The target was a zinc-finger domain-containing transcription factor from a Deltaproteobacteria bacterium, though the sequence used may be only one domain of the protein. The site lay mostly on loops, including a cysteine-bearing stretch and a proline-rich tail, with a helix alongside. The binder was a nanobody of 126 residues.

Target sequence: MTNRETLEVLRKLGPEKVLDGMELCPSCDSLSPCIAMDGETVMHCPVCHDQGMVTVEAADRWRQAMRKLYGMREWPPYPADSR

Starting nanobody: QVQLVESGGGLVQAGGSLRLSCAVSGRTSSIYMDGWFRQAPGKEREFVAGIYSIGGRTYVADSAKGRFTISRDNAKNSVYLQMDSLKPEDTALYYCAASTRLIGGLRPYPKVYDYWGQGTQVTVSS

The predicted pose of the binder on its target:
Amino acid sequence: MTNRETLEVLRKLGPEKVLDGMELCPSCDSLSPCIAMDGETVMHCPVCHDQGMVTVEAADRWRQAMRKLYGMREWPPYPADSR
Amino acid sequence: QVQLVESGGGLVQAGGSLRLSCAVSGRTSSIYMDGWFRQAPGKEREFVAGIYSIGGRTYVADSAKGRFTISRDNAKNSVYLQMDSLKPEDTALYYCAASTRLIGGLRPYPKVYDYWGQGTQVTVSS
Repeated sequence: MTNRETLEVLRKLGPEKVLDGMELCPSCDSLSPCIAMDGETVMHCPVCHDQGMVTVEAADRWRQAMRKLYGMREWPPYPADSR
Repeated sequence: QVQLVESGGGLVQAGGSLRLSCAVSGRTSSIYMDGWFRQAPGKEREFVAGIYSIGGRTYVADSAKGRFTISRDNAKNSVYLQMDSLKPEDTALYYCAASTRLIGGLRPYPKVYDYWGQGTQVTVSS
């Protein structure tokens, strides 16, 4: 499966689903580059570099870092169905 | 630098509908996502729905799926929560919130939202 095909399937599967060792970028949900509410300011994703997906290992590192930053006991900090 | 003002709350019979509004003003160049949260007496504040500023992807909590719809009016810098088929368990103080970050899977977590409104009360009677 090409990277593009993998990303398209991951977009359908949703967050935290894994295909070929990859998952949707947990920071941007494959939506970067993002445009702000002003309609013109752009933010690039520093986690996936606008690629939309990352390795599971990179996603796990990001989740662990976020748990530490915000003082969370576990991931996800909410029921999975709140997505 | 950013102000959020909620409106549209009130008393409604079970099965009824309400539309909440959140007017966003100030430095909108810093806002990338908006969300609605609610807090019932004696409970923790919980995520209800979220929307990215542009691109329009929305997220709705499972407790509200099929009943609540989040939307945006870019021209008015406003975010809406259409609430249909209301139940007594939807009774809560509803808050609008805004984030200056790409928050992805953290969207349900209140601590990642930088700006909050004062809340609007929704009461659903049996």

Residues are numbered sequentially along each chain, without an antibody numbering scheme. All structures, and all verdicts on whether binding rose, fell or held steady, came from computation rather than measurement.

The first mutant combined T28H, S53F and G104N, and its predicted binding was far weaker than that of the start. In CDR1, Thr28 had rested against the target's Met37 and made a main-chain hydrogen bond with Asp38. Ser53 in CDR2 had touched the target's Ala36 and Met37, while Gly104 in CDR3 had bonded to the backbone of Ser27. The mutant could not be placed reliably, so the loss could not be assigned to any one swap.

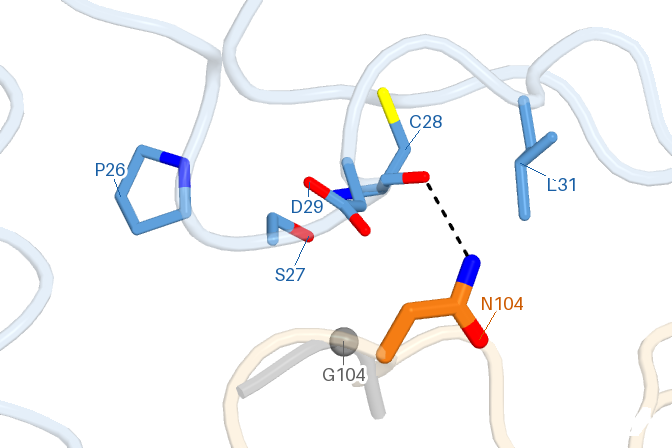
G104N beside the target's Ser27, Cys28 and Asp29, with the old side chain gray, the new one orange and target residues blue. Each close-up shows one of several predicted models, with close polar atoms joined by dashes; a bond that most other predictions lack is treated as absent in the text.

G105A, tried alone in CDR3, also underperformed badly in silico. The backbone of Gly105 had hydrogen-bonded to the target's Pro26 and Tyr78, and with alanine there was no dependable model of the complex. An added methyl group restricts the backbone and may have unsettled the loop in this setting, but the contacts could not establish that.

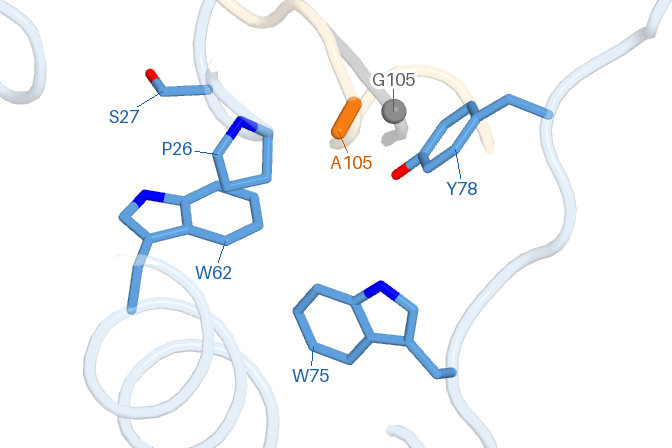
G105A among the target's Pro26, Trp62, Trp75 and Tyr78.

With P108M, predicted binding was essentially unchanged. Pro108 in CDR3 had leaned on the target's Tyr78, which methionine only grazed, and the binder's Tyr52 lost its hydrogen bond to Asp29. Apparently neither contact was indispensable. The start remained the running best.

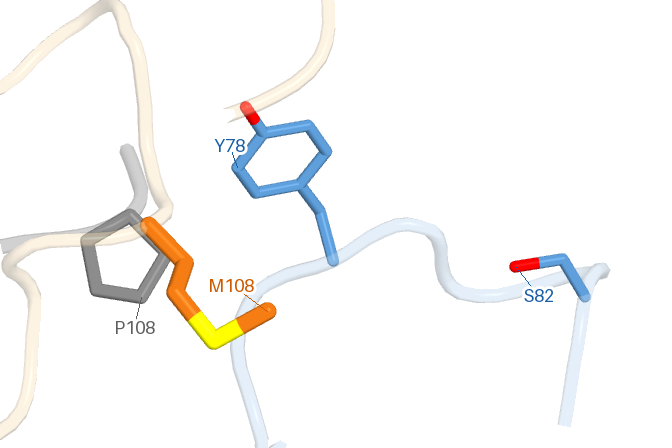
P108M near the target's Tyr78 and Ser82.

The pair I54F and L106V was expected to hurt binding severely. Ile54 in CDR2 had lain against the target's Ile35, and Leu106 in CDR3 had nestled among Trp62, Met66, Tyr70, Met72 and Trp75. A shorter valine might fill that hydrophobic cluster poorly, and phenylalanine might crowd the CDR2 contact, but no trustworthy pose emerged to separate these ideas.

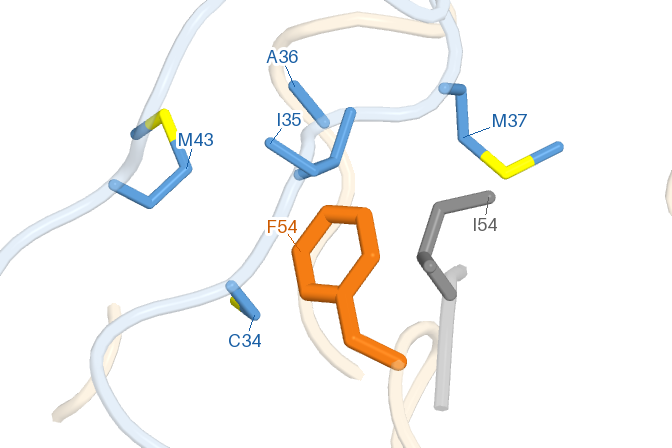
I54F next to the target's Cys34, Ile35 and Ala36.

I103H with G105Y performed about as well as the start in silico. Ile103 in CDR3 had only brushed the target, whereas histidine lay against its Tyr70 and hydrogen-bonded to it. Tyr105 gave up the glycine's backbone bonds but reached the target's Pro15, Glu16, Trp75 and Tyr78. Elsewhere the binder gained contacts with Ile35 and Met37 and lost hydrogen bonds to Asp29. Gains and losses seemed to cancel, and neither swap was kept, although position 105 could evidently hold a large residue in some settings.

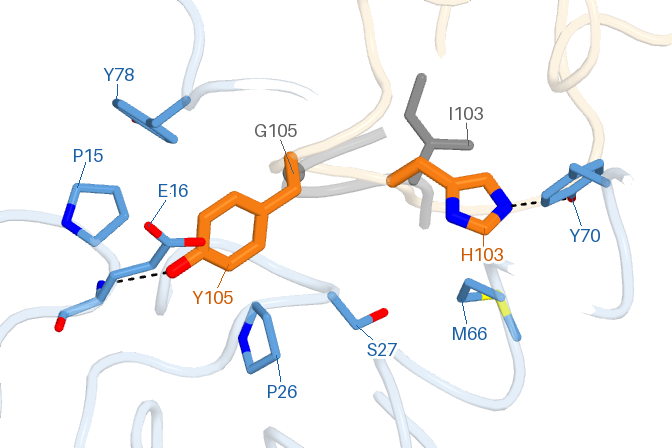
G105Y and I103H with the target's Pro15, Glu16, Tyr70 and Tyr78.

S29T in CDR1 reduced predicted binding. Serine and threonine both sat against the target's Asp38, so the contacts did not explain why the extra methyl group was unfavorable.

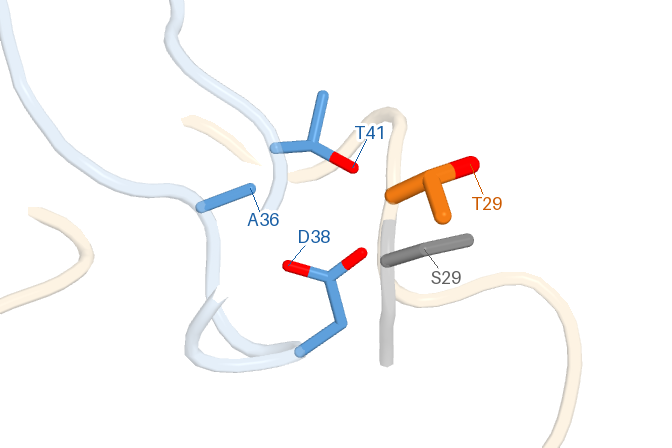
S29T beside the target's Asp38 and Thr41.

For R57L with L102I, predicted binding was much weaker. Arg57 in CDR2 had touched the target's Leu31 and hydrogen-bonded to the backbone of Asp29, though it also sat near the like-charged Arg11. Leu102 in CDR3 had covered the target's Cys34 and Cys45, with a backbone bond to Ser27. Losing the arginine's polar end or moving the leucine's branch closer to the backbone could each have been costly, but the complex was too uncertain to say.

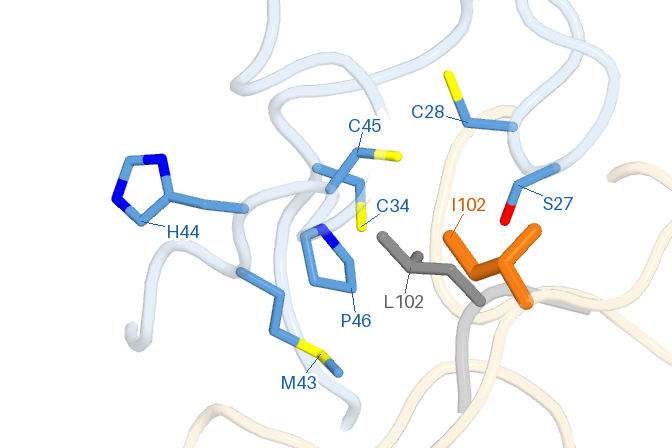
L102I near the target's Ser27, Cys34, Met43 and Cys45.

The mutant carrying Y32R, Y59W and L106F underperformed the start in silico. Tyr32 in CDR1 had lain over the target's Cys34 and Met43, a nonpolar surface that would seem a poor home for arginine. Tryptophan removed the hydroxyl with which Tyr59 in CDR2 had bonded to the target's Asp29, and phenylalanine put a rigid ring where Leu106 had met the hydrophobic cluster. No convincing binding mode was found.

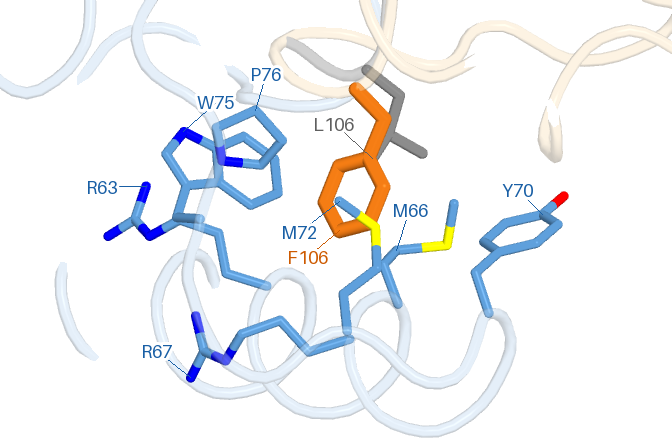
L106F among the target's Met66, Tyr70, Met72 and Trp75.

Combining Y32R with Y52L and R107T cut predicted binding sharply. Besides replacing the ring at position 32, this removed the hydrogen bond from Tyr52 in CDR2 and the salt bridge from Arg107 in CDR3, both made to the target's Asp29. Stripping that carboxylate of partners may have contributed, though the lack of a reliable pose left this a guess.

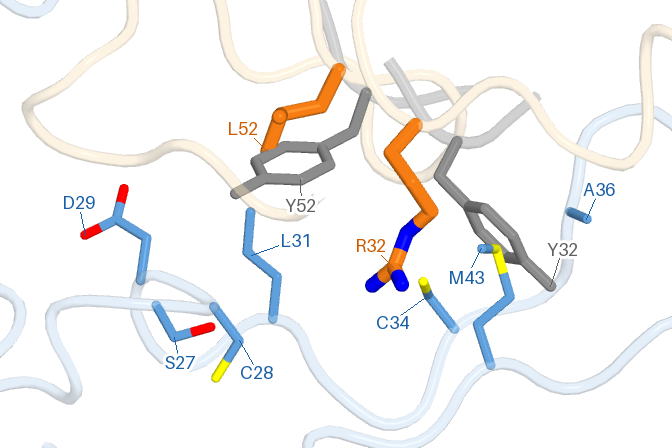
Y32R and Y52L with the target's Asp29, Leu31, Cys34 and Met43.

I31V, Y59R and G105S together fell far behind in silico. Ile31 in CDR1 had held the target's Met37 through both packing and a main-chain hydrogen bond, and valine offered less side chain for the job. The other swaps altered Tyr59, a partner of the target's Asp29, and Gly105, which bonded to Pro26 and Tyr78. Arginine could in principle have paired with the aspartate, but the mutant had no well-defined position on the target.

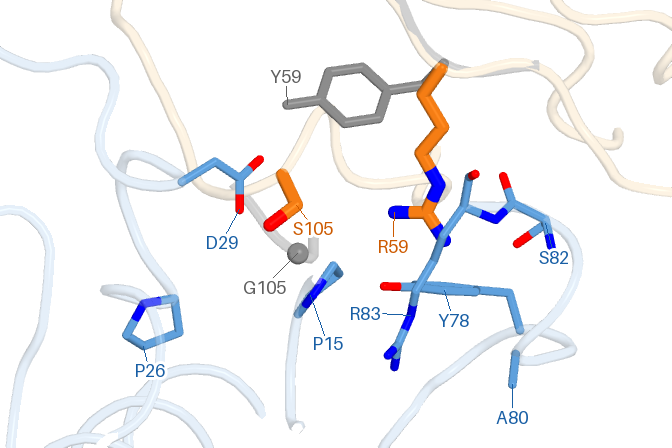
G105S and Y59R, laid onto the earlier design's pose, near the target's Pro26, Asp29 and Tyr78.

Introducing tyrosines through R57Y, G105Y and L106Y left predicted binding greatly reduced, with no credible pose. Tyrosine at 105 had been tolerated alongside His103, so suspicion fell more on the loss of Arg57 near the target's Asp29, or on a polar hydroxyl entering the cluster around the binder's Leu106. Adjacent rings might also have crowded CDR3.

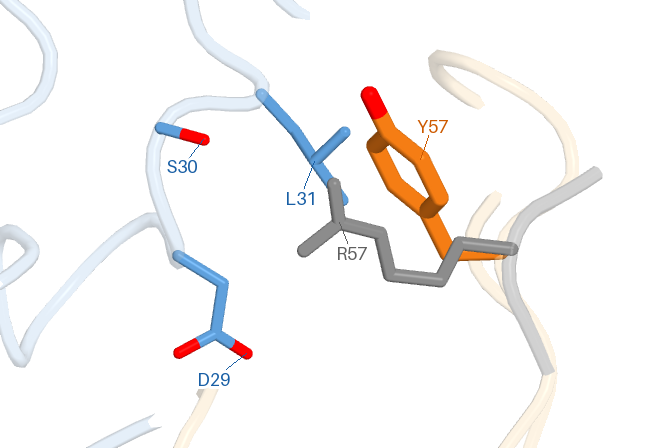
R57Y, laid onto the earlier design's pose, beside the target's Asp29, Ser30 and Leu31.

I54S outperformed the start in silico. Isoleucine had simply rested against the target's Ile35, while serine kept that contact and added a hydrogen bond to its backbone. This suggested that a small polar side chain suited the exposed main chain better than hydrophobic bulk did. The gain came even though the binder's Arg57 lost its bond to the Asp29 backbone and Pro108 slipped off Tyr78. This mutant became the running best.

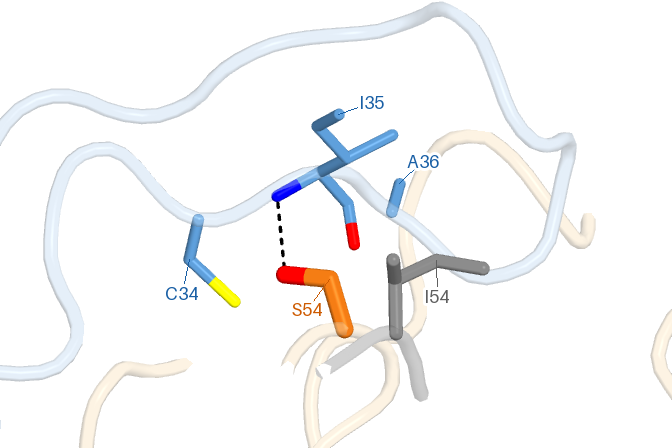
I54S against the target's Cys34, Ile35 and Ala36.

Adding S29F made no appreciable difference to predicted binding. Phenylalanine lay against the target's Asp38 just as serine had, with no new partners, and it was not kept. Since a large ring was tolerated, size alone was unlikely to explain the earlier threonine result.

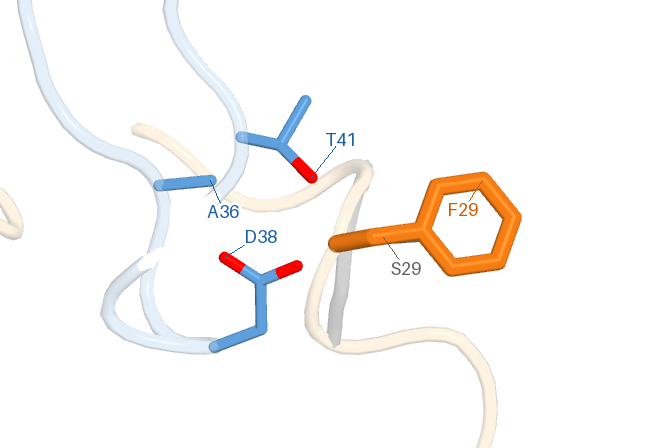
S29F beside the target's Asp38 and Thr41.

With S99L, G105A and P108Y, all in CDR3, predicted binding was stronger than for the running best. Position 99 made no lasting target contact as either serine or leucine. Ala105 kept the main-chain bond to the target's Pro26 and, while losing the one to Tyr78, tucked against Pro26, Trp62 and Trp75. Where proline had only skimmed the target's tail, Tyr108 met Tyr78 and Arg83 and made a backbone hydrogen bond to Tyr78. The binder's Ile103 also settled against Trp62 and Tyr70 and bonded to the Ser27 backbone, although Tyr109 lost its bond to Tyr70.

G105A alone had fared very poorly in the starting design, so its effect seemed to depend on the surrounding sequence. Perhaps Tyr108 took over the loop's hold on the target's Tyr78. No single swap could be credited, and all three were carried forward.

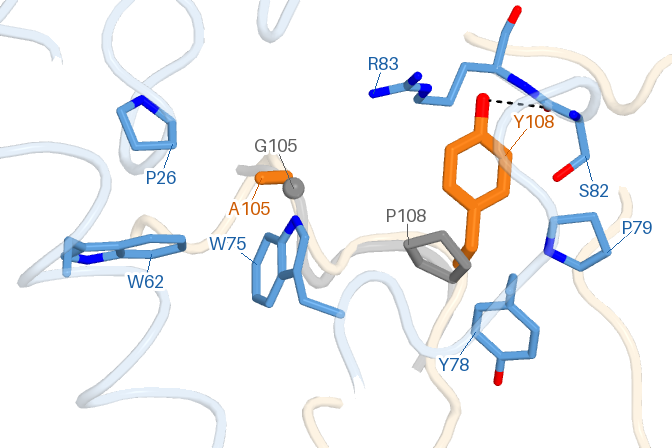
G105A and P108Y with the target's Pro26, Trp62, Trp75, Tyr78 and Arg83.

Y52I with G104N improved predicted binding relative to that design. Ile52 gave up the tyrosine's hydrogen bond to the target's Asp29 but stayed against Leu31, and the binder's Arg57 now formed a salt bridge with Asp29. Asn104 preserved the main-chain bond to the target's Ser27 and added contact with Cys28 and Asp29. The binder's Ile103 reached Met66 and Tyr108 reached Pro79, while Tyr32 and Leu102 shed some packing around the target's Cys34 to Ala36. Exchanging a neutral partner of the aspartate for a charged one plausibly helped, though the swaps were not separated. Both were kept, so G104N, part of the very weak first mutant, was evidently acceptable in different company.

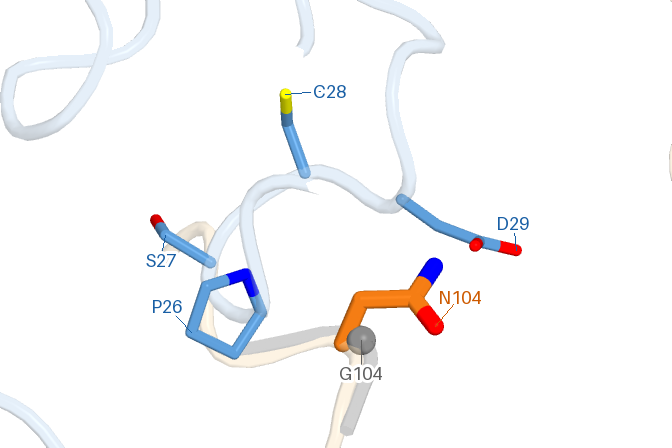
G104N alongside the target's Pro26, Ser27, Cys28 and Asp29.

The combination of T28N, S53D and Y59N underperformed the running best by a wide margin in silico. Asn28 still touched the target's Met37 and Asp38 but lacked the threonine's main-chain bonds to them. Asp53 left Ala36 and Met37 for Cys34, the short Asn59 no longer reached Asp29, and the binder's framework Val24 came away from Met37. A regained salt bridge from the binder's Arg107 to Asp29 and a backbone bond from Ile103 to Ser27 did not compensate. The loosened grip around Met37 was a likely contributor.

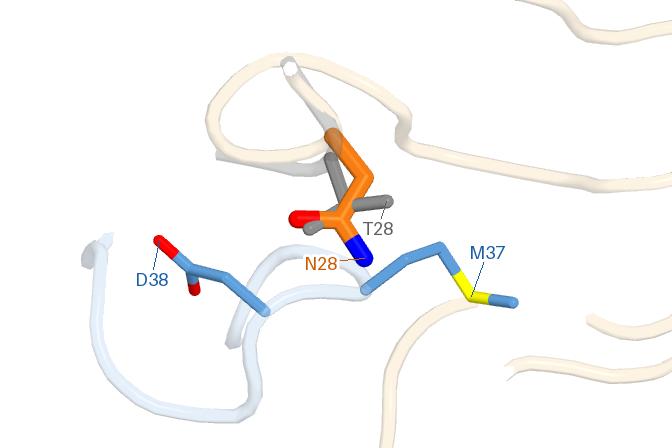
T28N beside the target's Met37 and Asp38.

The best design overall therefore carried Y52I, I54S, S99L, G104N, G105A and P108Y. Its predicted binding was far stronger than that of the start, and its interface was modelled with confidence.

Final nanobody: QVQLVESGGGLVQAGGSLRLSCAVSGRTSSIYMDGWFRQAPGKEREFVAGIISSGGRTYVADSAKGRFTISRDNAKNSVYLQMDSLKPEDTALYYCAALTRLINALRYYPKVYDYWGQGTQVTVSS

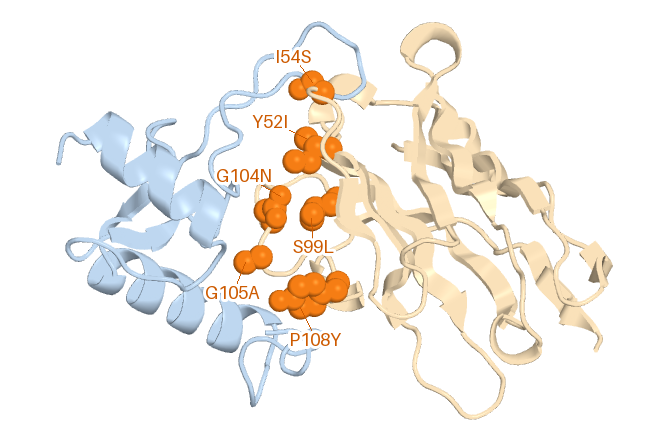
The whole final complex, with the target pale blue, the binder pale orange and side chains that differ from the start as orange spheres.

The predictions favored a binder that combined main-chain hydrogen bonds along the target's loops with nonpolar packing. The target's Met37 was enclosed by the binder's Val24, Thr28, Ile31 and a small Ser53, and the backbone of its Ile35 suited a small hydrogen-bonding residue such as Ser54, the only gain isolated by a single swap. The target's Asp29 was served by a positive Arg57 and the hydroxyl of Tyr59, with a nonpolar Ile52 against Leu31. The binder's Tyr32 and Leu102 covered the patch of Cys34, Met43 and Cys45.

In CDR3, the favored arrangement had the backbones of Leu102, Asn104 and Ala105 bonded to the target's Pro26 and Ser27. Aliphatic residues at 103, 105 and 106 met the hydrophobic cluster around the target's Trp62, Met66 and Trp75, Arg101 bonded to its Tyr70, and an aromatic Tyr108 lay along its proline-rich tail.

The predictions argued against threonine at binder position 29. They also disfavored every mutant that replaced Thr28, Ile31, Tyr32, Ser53, Arg57, Tyr59, Leu102 or Leu106, although these residues were only ever changed alongside others. Swaps at 104 and 105 fared differently in different backgrounds and were best judged together with the rest of the design.